Client: The target is a ribosome-associated protein from Desulfobulbaceae: MSDQNITISIRDEYIELYKLLKLANVAASGGEAKHMISEGMVRVNGEPETRKRRKTRVGETVQCNGVEIRVIAE

The starting binder is a nanobody: EVQVVESGGGLVQPGGSLRLSCAASGFSSSLAISDFGWYRQAPGNQHERVAIIDRSGGAKYPDSVKGRFTISRDNAKNTGYLQMNSLKSEDTAVYYCAAALGTRYRIEYWGQGTQVTVSS

Here is the predicted structure of the unmutated complex.
């Protein structure tokens, strides 16, 4: 069970994973976000993800540090 | 850092009333909550928004609850409320509050939910 649930609305087709973590305030900076991703701390749709610039699209979910982020259309 | 906590759920008979509260905390001084939204989900169903209120107090409701539910907010306390009257068994669900930030991207922070059960 996640400790915090967030939805983020995007206008574009996708948002890069490290940017998403920064927007949700899971990471304090883009550098921290990239580090967390490379360390295997992040899952997308339940699967481990280490690509820092992974394109994250509407309908996808991201999990990190007890936070779940759902990406939705604006 | 940002937290949203619902309270006020419980068991009530048909025709009864409940008042839900949504306490939001951890917002920075430069950000204000743009909307509070109340949503519900019964087992096997998708989330249904039952009320939303903007910063100025403008409220919207779906037909299923219009006239029975009233959303309000106290901006000084960063708290939203849902007054639920004339409750029906069909209103049984987990009720979630979402607090939205008025930023470049719309970001909604969701509570863990509070159970409302309407049963004889």
């Amino acid at each position: 069970m996640s400790d915090q649930n967030i939805t983020i609305s995007i206008r574009d087709e996708y948002i890069e994973l490290y940017k998403l973590l920064k927007l949700a305030n899971v990471a304090a900076s883009g550098g921290e976000a990239k580090h967390m991703i490379s360390e295997g701390m992040v899952r997308v749709n339940g699967e481990p993800e280490t690509r820092k610039r992974r394109k994250t699209r509407v309908g996808e979910t991201v999990q990190c540090n007890g936070v779940e982020i759902r990406v939705i259309a604006e | 850092e940002v937290q949203v906590v619902e309270s006020g759920g419980g068991l009530v008979q048909p025709g009864g009333s409940l008042r839900l509260s949504c306490a939001a905390s951890g917002f920075s001084s430069s950000l204000a909550i743009s909307d509070f939204g109340w949503y519900r989900q019964a087992p096997g169903n998708q989330h249904e928004r039952v009320a939303i209120i903007d910063r100025s107090g403008g409220a919207k409701y779906p037909d299923s609850v219009k006239g029975r539910f009233t959303i309000s907010r106290d901006n000084a306390k960063n708290t939203g409320y849902l007054q639920m009257n004339s409750l029906k068994s069909e209103d049984t669900a987990v009720y979630y509050c979402a607090a939205a930030l008025g930023t470049r991207y719309r970001i909604e922070y969701w509570g863990q939910g509070t159970q409302v059960t309407v049963s004889s």

Consultant: Nothing here is measured in a lab; every structure and outcome is a computed prediction.

Client: The first step is Y to N at position 105 and R to W at 106 in CDR3, numbering sequentially along each chain. Y105 rests on target I10 and L23, and R106 pairs backbones with target S9. Is this predicted to improve on the start?

Consultant: No, it is a large step backward, so the start remains the baseline. No reliable bound arrangement emerges. Losing the ring's hydrophobic contacts may hurt, but the two substitutions cannot be separated.

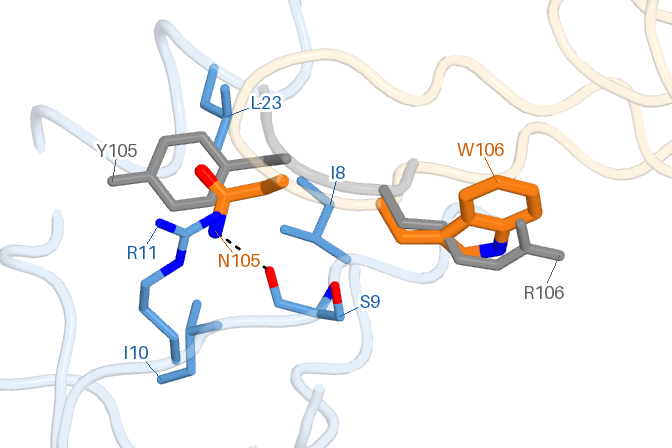
Y to N at 105 and R to W at 106 near target S9, I10 and L23, with old side chains gray, new ones orange and target residues blue. Here and below, any dashes link polar atoms that lie close in one sampled model; the text follows the consensus of the predictions, so the two can differ.

Client: How would I to L at position 107 and Y to V at 109 change engagement? I107 touches target I8 and L23, and Y109 target Q4 and I6.

Consultant: They weaken predicted engagement. L107 meets target I6, I8 and A24, while V109 keeps only Q4. Binder Y105 gains target I15, but binder W110 loses I6. Valine may be too small to replace the ring.

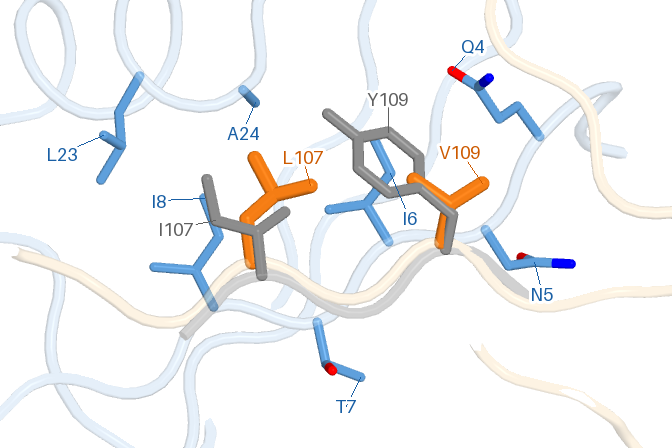
I to L at 107 and Y to V at 109 near target Q4, I6, I8 and A24.

Client: Does R to T at position 106, where the backbone bonds to target S9, bind more tightly?

Consultant: No, predicted binding is far weaker, with no dependable placement. Threonine could make the same backbone bond, so the contacts do not explain the loss.

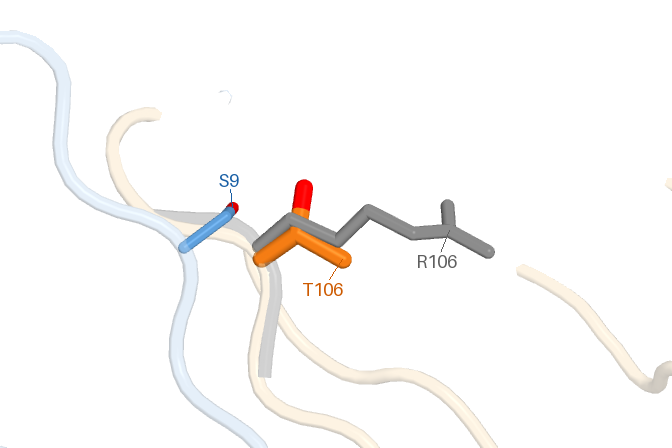
R to T at 106 beside target S9.

Client: Binder E108 pairs backbones with target T7 and makes another hydrogen bond to it. Does E to H at position 108 raise, lower or preserve binding?

Consultant: It sharply lowers predicted binding and leaves the complex uncertain. Histidine probably cannot reproduce the carboxylate's hydrogen bonding to the threonine.

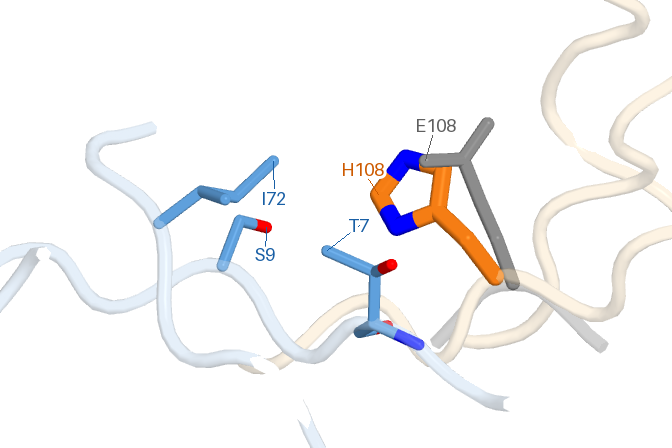
E to H at 108 near target T7 and S9.

Client: Which way do R to H at position 106 and Y to R at 109 shift affinity? The old arginine bonds to target S9, and the tyrosine lies against target Q4 and I6.

Consultant: Downward; predicted affinity drops steeply, and the binder has no convincing placement. A charge may suit target I6 poorly, though losing R106 could be enough.

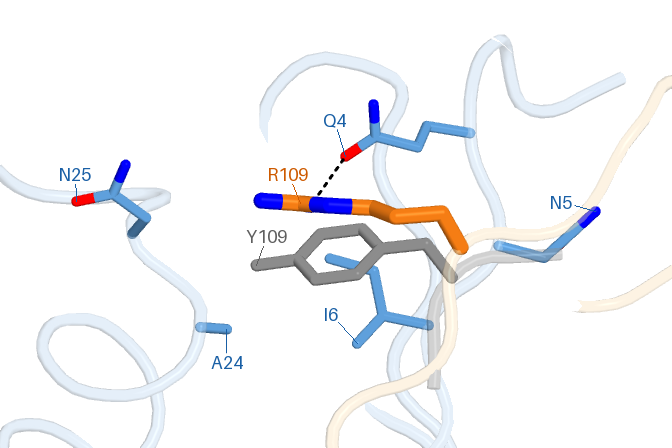
Y to R at 109 near target Q4 and I6.

Client: At those same contacts, is R to S at position 106 with Y to F at 109 a predicted improvement?

Consultant: No, a large setback, again without a trustworthy complex. Phenylalanine keeps the ring, so the missing hydroxyl, the missing arginine or both may be responsible.

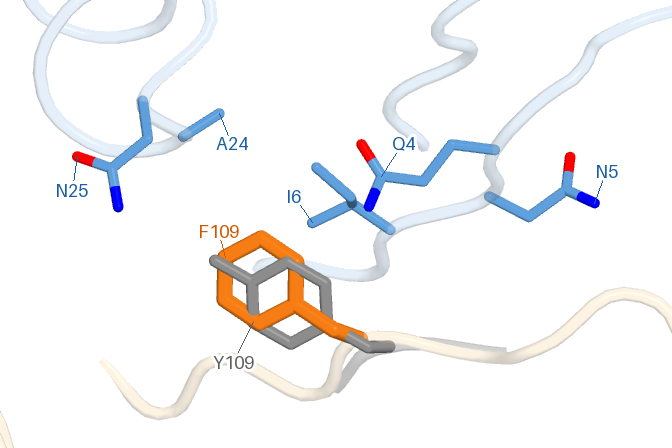
Y to F at 109 near target I6, A24 and N25.

Client: How would I to V at position 107, which sits against target I8 and L23, change engagement?

Consultant: It strengthens predicted engagement and becomes the baseline. V107 keeps only target I8, while binder Y109 gains a hydrogen bond to the backbone of target A24. Valine is smaller but still favors a strand, which may let its neighbors settle closer.

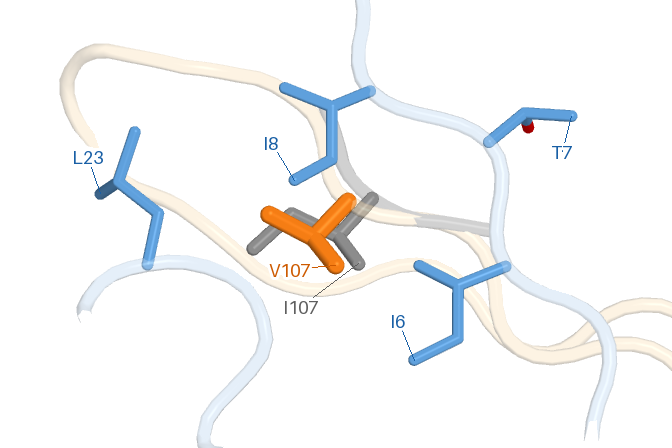
I to V at 107 near target I8 and L23.

Client: Does Y to Q at position 105 with Y to W at 109 bind more tightly? Y105 contacts target I10 and L23; Y109 contacts target I6 and bonds to A24.

Consultant: No, modelled binding is much weaker. Q105 retains only target L23, and W109 touches target Q4 and I6 without the A24 bond. Both the reduced packing and the lost hydroxyl plausibly contribute.

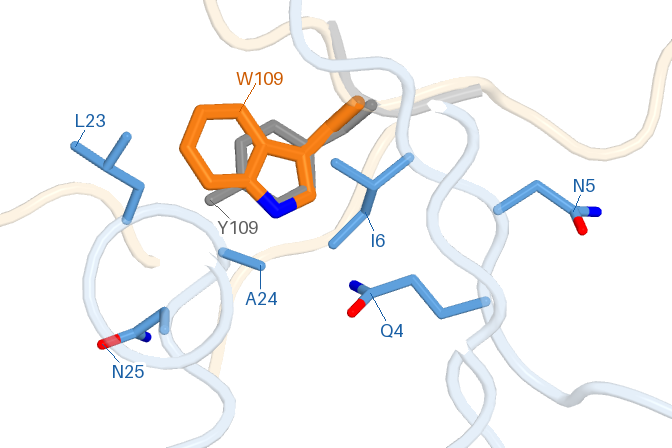
Y to W at 109 near target Q4, I6 and A24.

Client: Does R to Y at position 106, the backbone partner of target S9, raise, lower or preserve binding?

Consultant: It greatly lowers predicted binding. Yet the backbone bond survives, and binder V107 gains target L23. Arginine seems to supply something these contacts do not reveal.

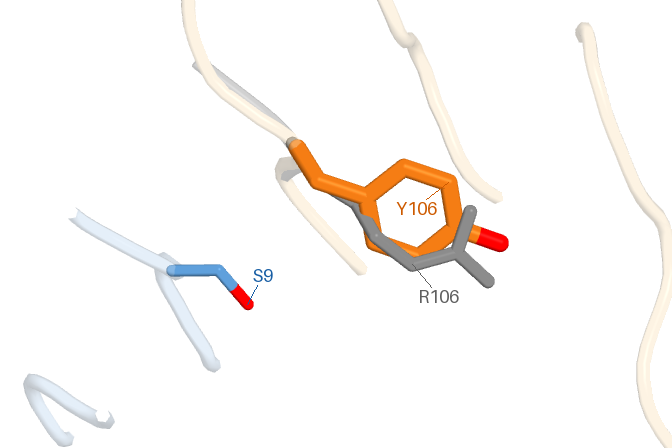
R to Y at 106 beside target S9.

Client: Which way do S to P at position 28 and L to Q at 31 shift affinity? Neither of these CDR1 residues touches the target consistently.

Consultant: Upward; predicted affinity rises, and both join the baseline. P28 rests on target N25, while binder Q31 and Y109 hydrogen bond to it. Binder Q112 also regains a bond to the backbone of target D3. Surrounding the N25 amide probably helps, though neither substitution can take sole credit.

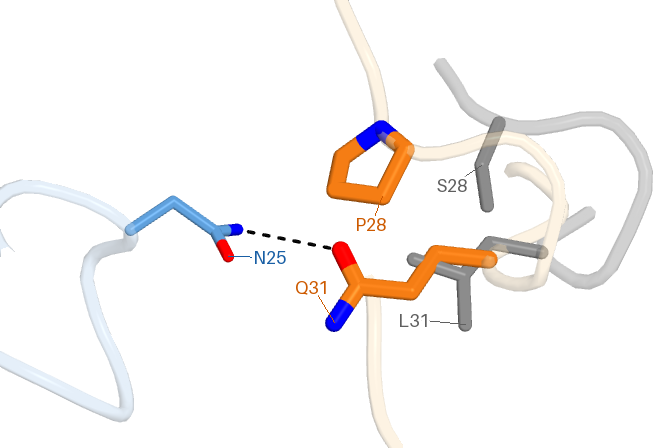
S to P at 28 and L to Q at 31 around target N25.

Client: Is E to Y at position 108, which bonds twice to target T7, a predicted improvement on that baseline?

Consultant: No, it is far worse. Y108 keeps the backbone pairing and leans on target T7, but the other hydrogen bond goes, as does binder W110's packing there. This threonine apparently prefers a carboxylate partner to a ring.

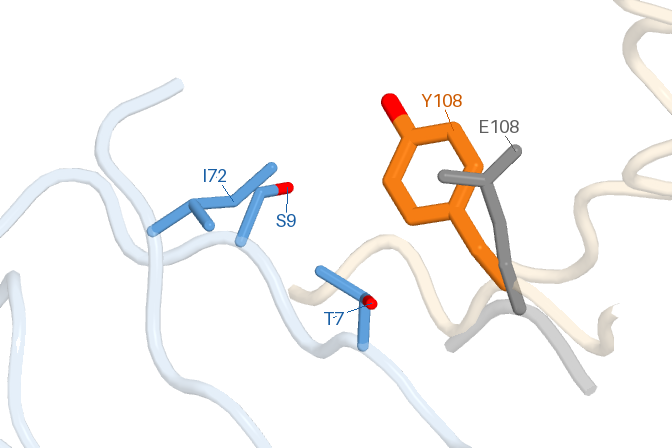
E to Y at 108 near target T7 and S9.

Client: How would A to T at position 59 in CDR2 and G to L at 102 in CDR3 change engagement? Neither has a stable target contact.

Consultant: They strengthen predicted engagement, and both carry forward. Neither new residue makes a lasting contact, but binder Y105 now touches target S9 and D12 and hydrogen bonds to D12. Replacing a flexible glycine might steady the loop.

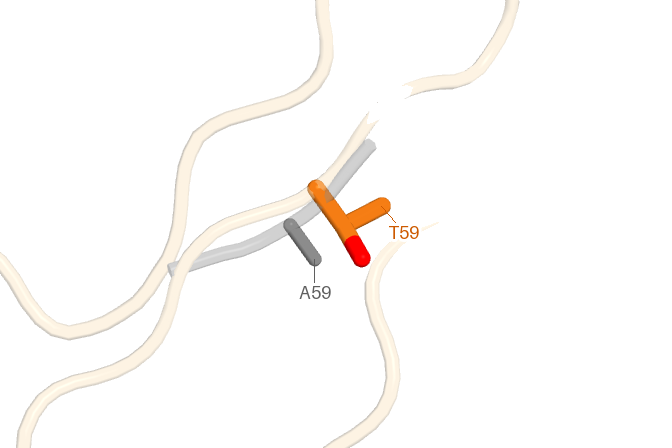
A to T at 59, with no target residue close enough to draw.

Client: Does Y to I at position 105 with Y to F at 109 bind more tightly? Y105 spans target I8, S9, I10, D12, I15 and L23. Y109 touches target Q4, I6 and A24, bonding to A24 and N25.

Consultant: No, expected binding is far weaker. I105 keeps only target L23, and F109 only target I6. Binder V2 replaces binder W110 in bonding to target Q4. The tyrosines probably matter because each combines broad packing with hydrogen bonding.

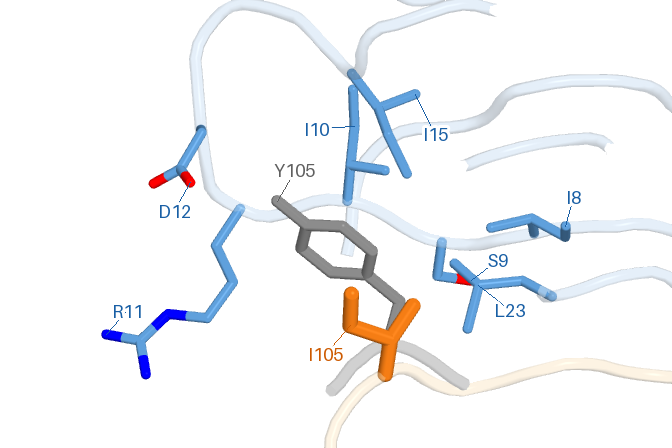
Y to I at 105 near target I10, D12, I15 and L23.

Client: Do L to H at position 101 and Y to H at 105 raise, lower or preserve binding? L101 grazes target N25, and Y105 covers that same broad patch.

Consultant: They lower predicted binding severely. H101 has no steady contact. H105 touches target I10 and L23 and bonds to the S9 backbone, but loses I8, D12 and I15. Target Q4 again trades binder W110 for V2. The smaller, more polar ring likely covers too little.

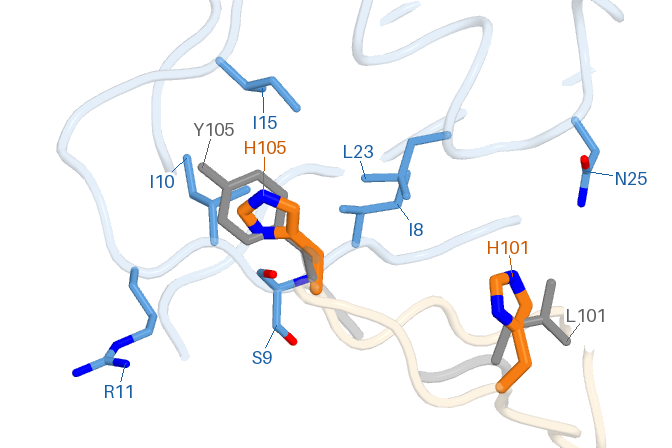
L to H at 101 and Y to H at 105 near target I10, L23 and N25.

Client: Which way do Q to S at position 31 and T to A at 59 shift affinity? Q31 bonds to target N25, while T59 has no regular partner.

Consultant: Neither direction; predicted affinity is about the same, and the baseline stays. S31 loses the bond, which suggests it is dispensable. Binder P28 and L102 may therefore explain more of the earlier gains, though neither is tested alone.

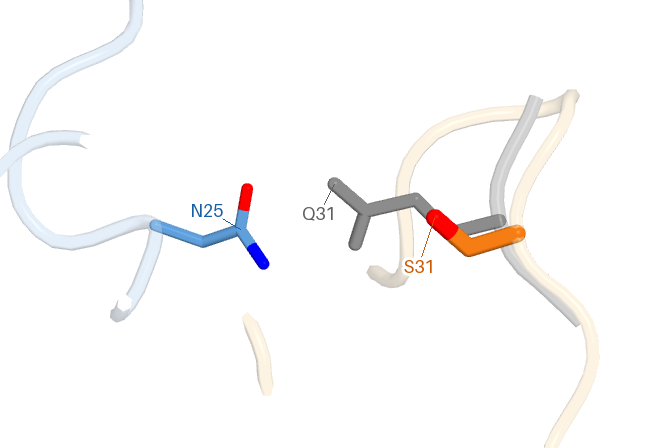
Q to S at 31 beside target N25.

Client: Is S to N at position 34 with T to L at 103 a predicted improvement? S34 has no consistent contact, and T103 just brushes target L23.

Consultant: Yes, an improvement, and the new baseline. N34 stays off the interface, while L103 packs against target L23, a hydrophobic match that may explain the pair's gain. Binder Y105 also reaches target R11, although binder R104 now sits near that like charge.

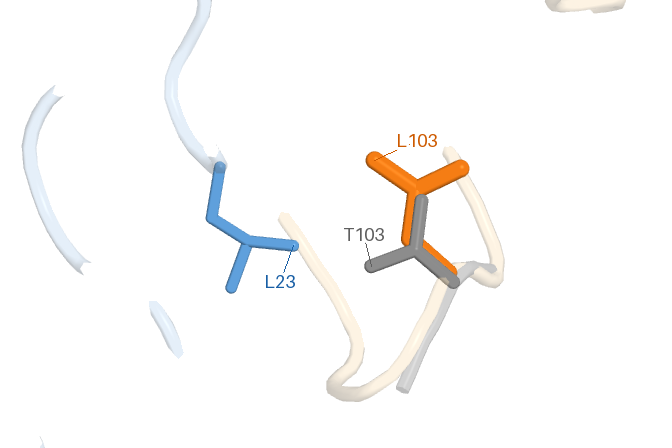
T to L at 103 beside target L23.

Client: How would Q to Y at position 31 and L to V at 101 change engagement? Q31 bonds to target N25, which L101 only skims.

Consultant: They leave predicted engagement essentially unchanged, so neither is kept. Y31 bonds to the backbone of target L23, V101 makes no stable contact, and binder Y109 loses its bond to target N25. The gain and losses may cancel.

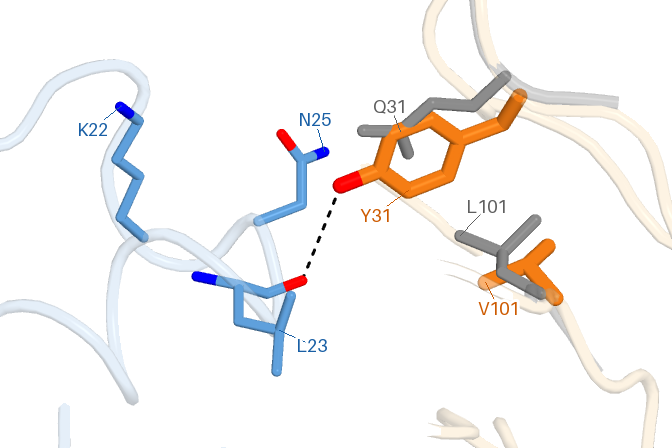
Q to Y at 31 and L to V at 101 near target L23 and N25.

Client: Does E to W at position 108 with Y to L at 109 bind more tightly? E108 bonds to target T7; Y109 lies on target Q4 and I6 and bonds to A24 and N25.

Consultant: No, predicted binding is much weaker, with no credible docking. Both substitutions remove hydrogen-bonding oxygens, which is a plausible cause.

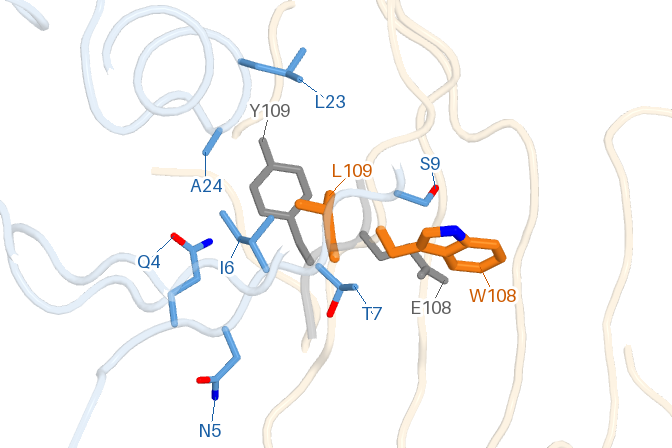
E to W at 108 and Y to L at 109 near target I6, T7 and A24.

Client: Starting from those same tyrosine contacts, does Y to S at position 109 alone raise, lower or preserve binding?

Consultant: It lowers predicted binding drastically, and the binder cannot be placed reliably. Serine has a hydroxyl, but presumably lacks the reach and packing surface that the ring provides.

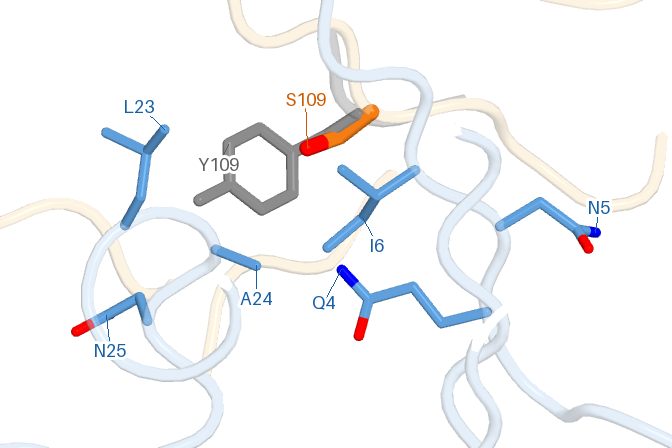
Y to S at 109 near target Q4, I6, A24 and N25.

Client: Which design comes out best?

Consultant: The one carrying P28, Q31, N34, T59, L102, L103 and V107. It is predicted to be far better than the start, with a confidently modelled interface: EVQVVESGGGLVQPGGSLRLSCAASGFPSSQAINDFGWYRQAPGNQHERVAIIDRSGGTKYPDSVKGRFTISRDNAKNTGYLQMNSLKSEDTAVYYCAAALLLRYRVEYWGQGTQVTVSS

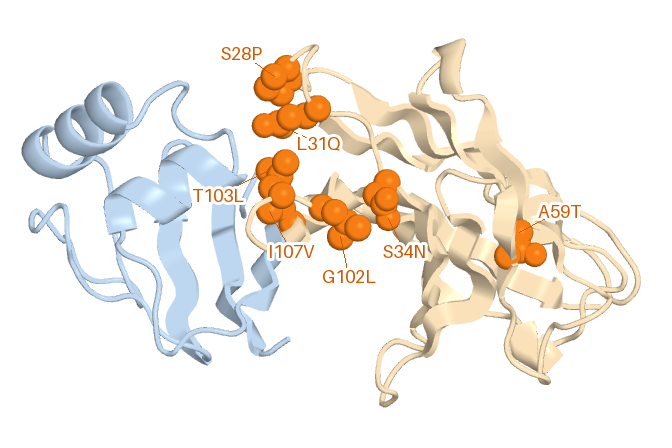
The final complex, with the target pale blue, the binder pale orange and side chains that differ from the start as orange spheres.

Client: What does this target want from a binder?

Consultant: The predictions favor a binder strand running along the target's own, with binder R106, E108 and framework W110 pairing backbones with target S9, T7 and N5. They favor tyrosine at 105, covering target I8, I10, I15 and L23 while bonding to D12, and at 109, linking target I6 to A24 and N25. Position 108 does best with glutamate, and 106 with arginine, though its role is unexplained.

Around that core, they favor compact valine at 107 and, on the evidence of paired substitutions, leucines at 102 and 103 and proline at 28 against target N25. Positions 31, 59 and 101 appear more tolerant. Avoid replacing binder Y105, R106, E108 or Y109, since every variant that does so is predicted to be worse.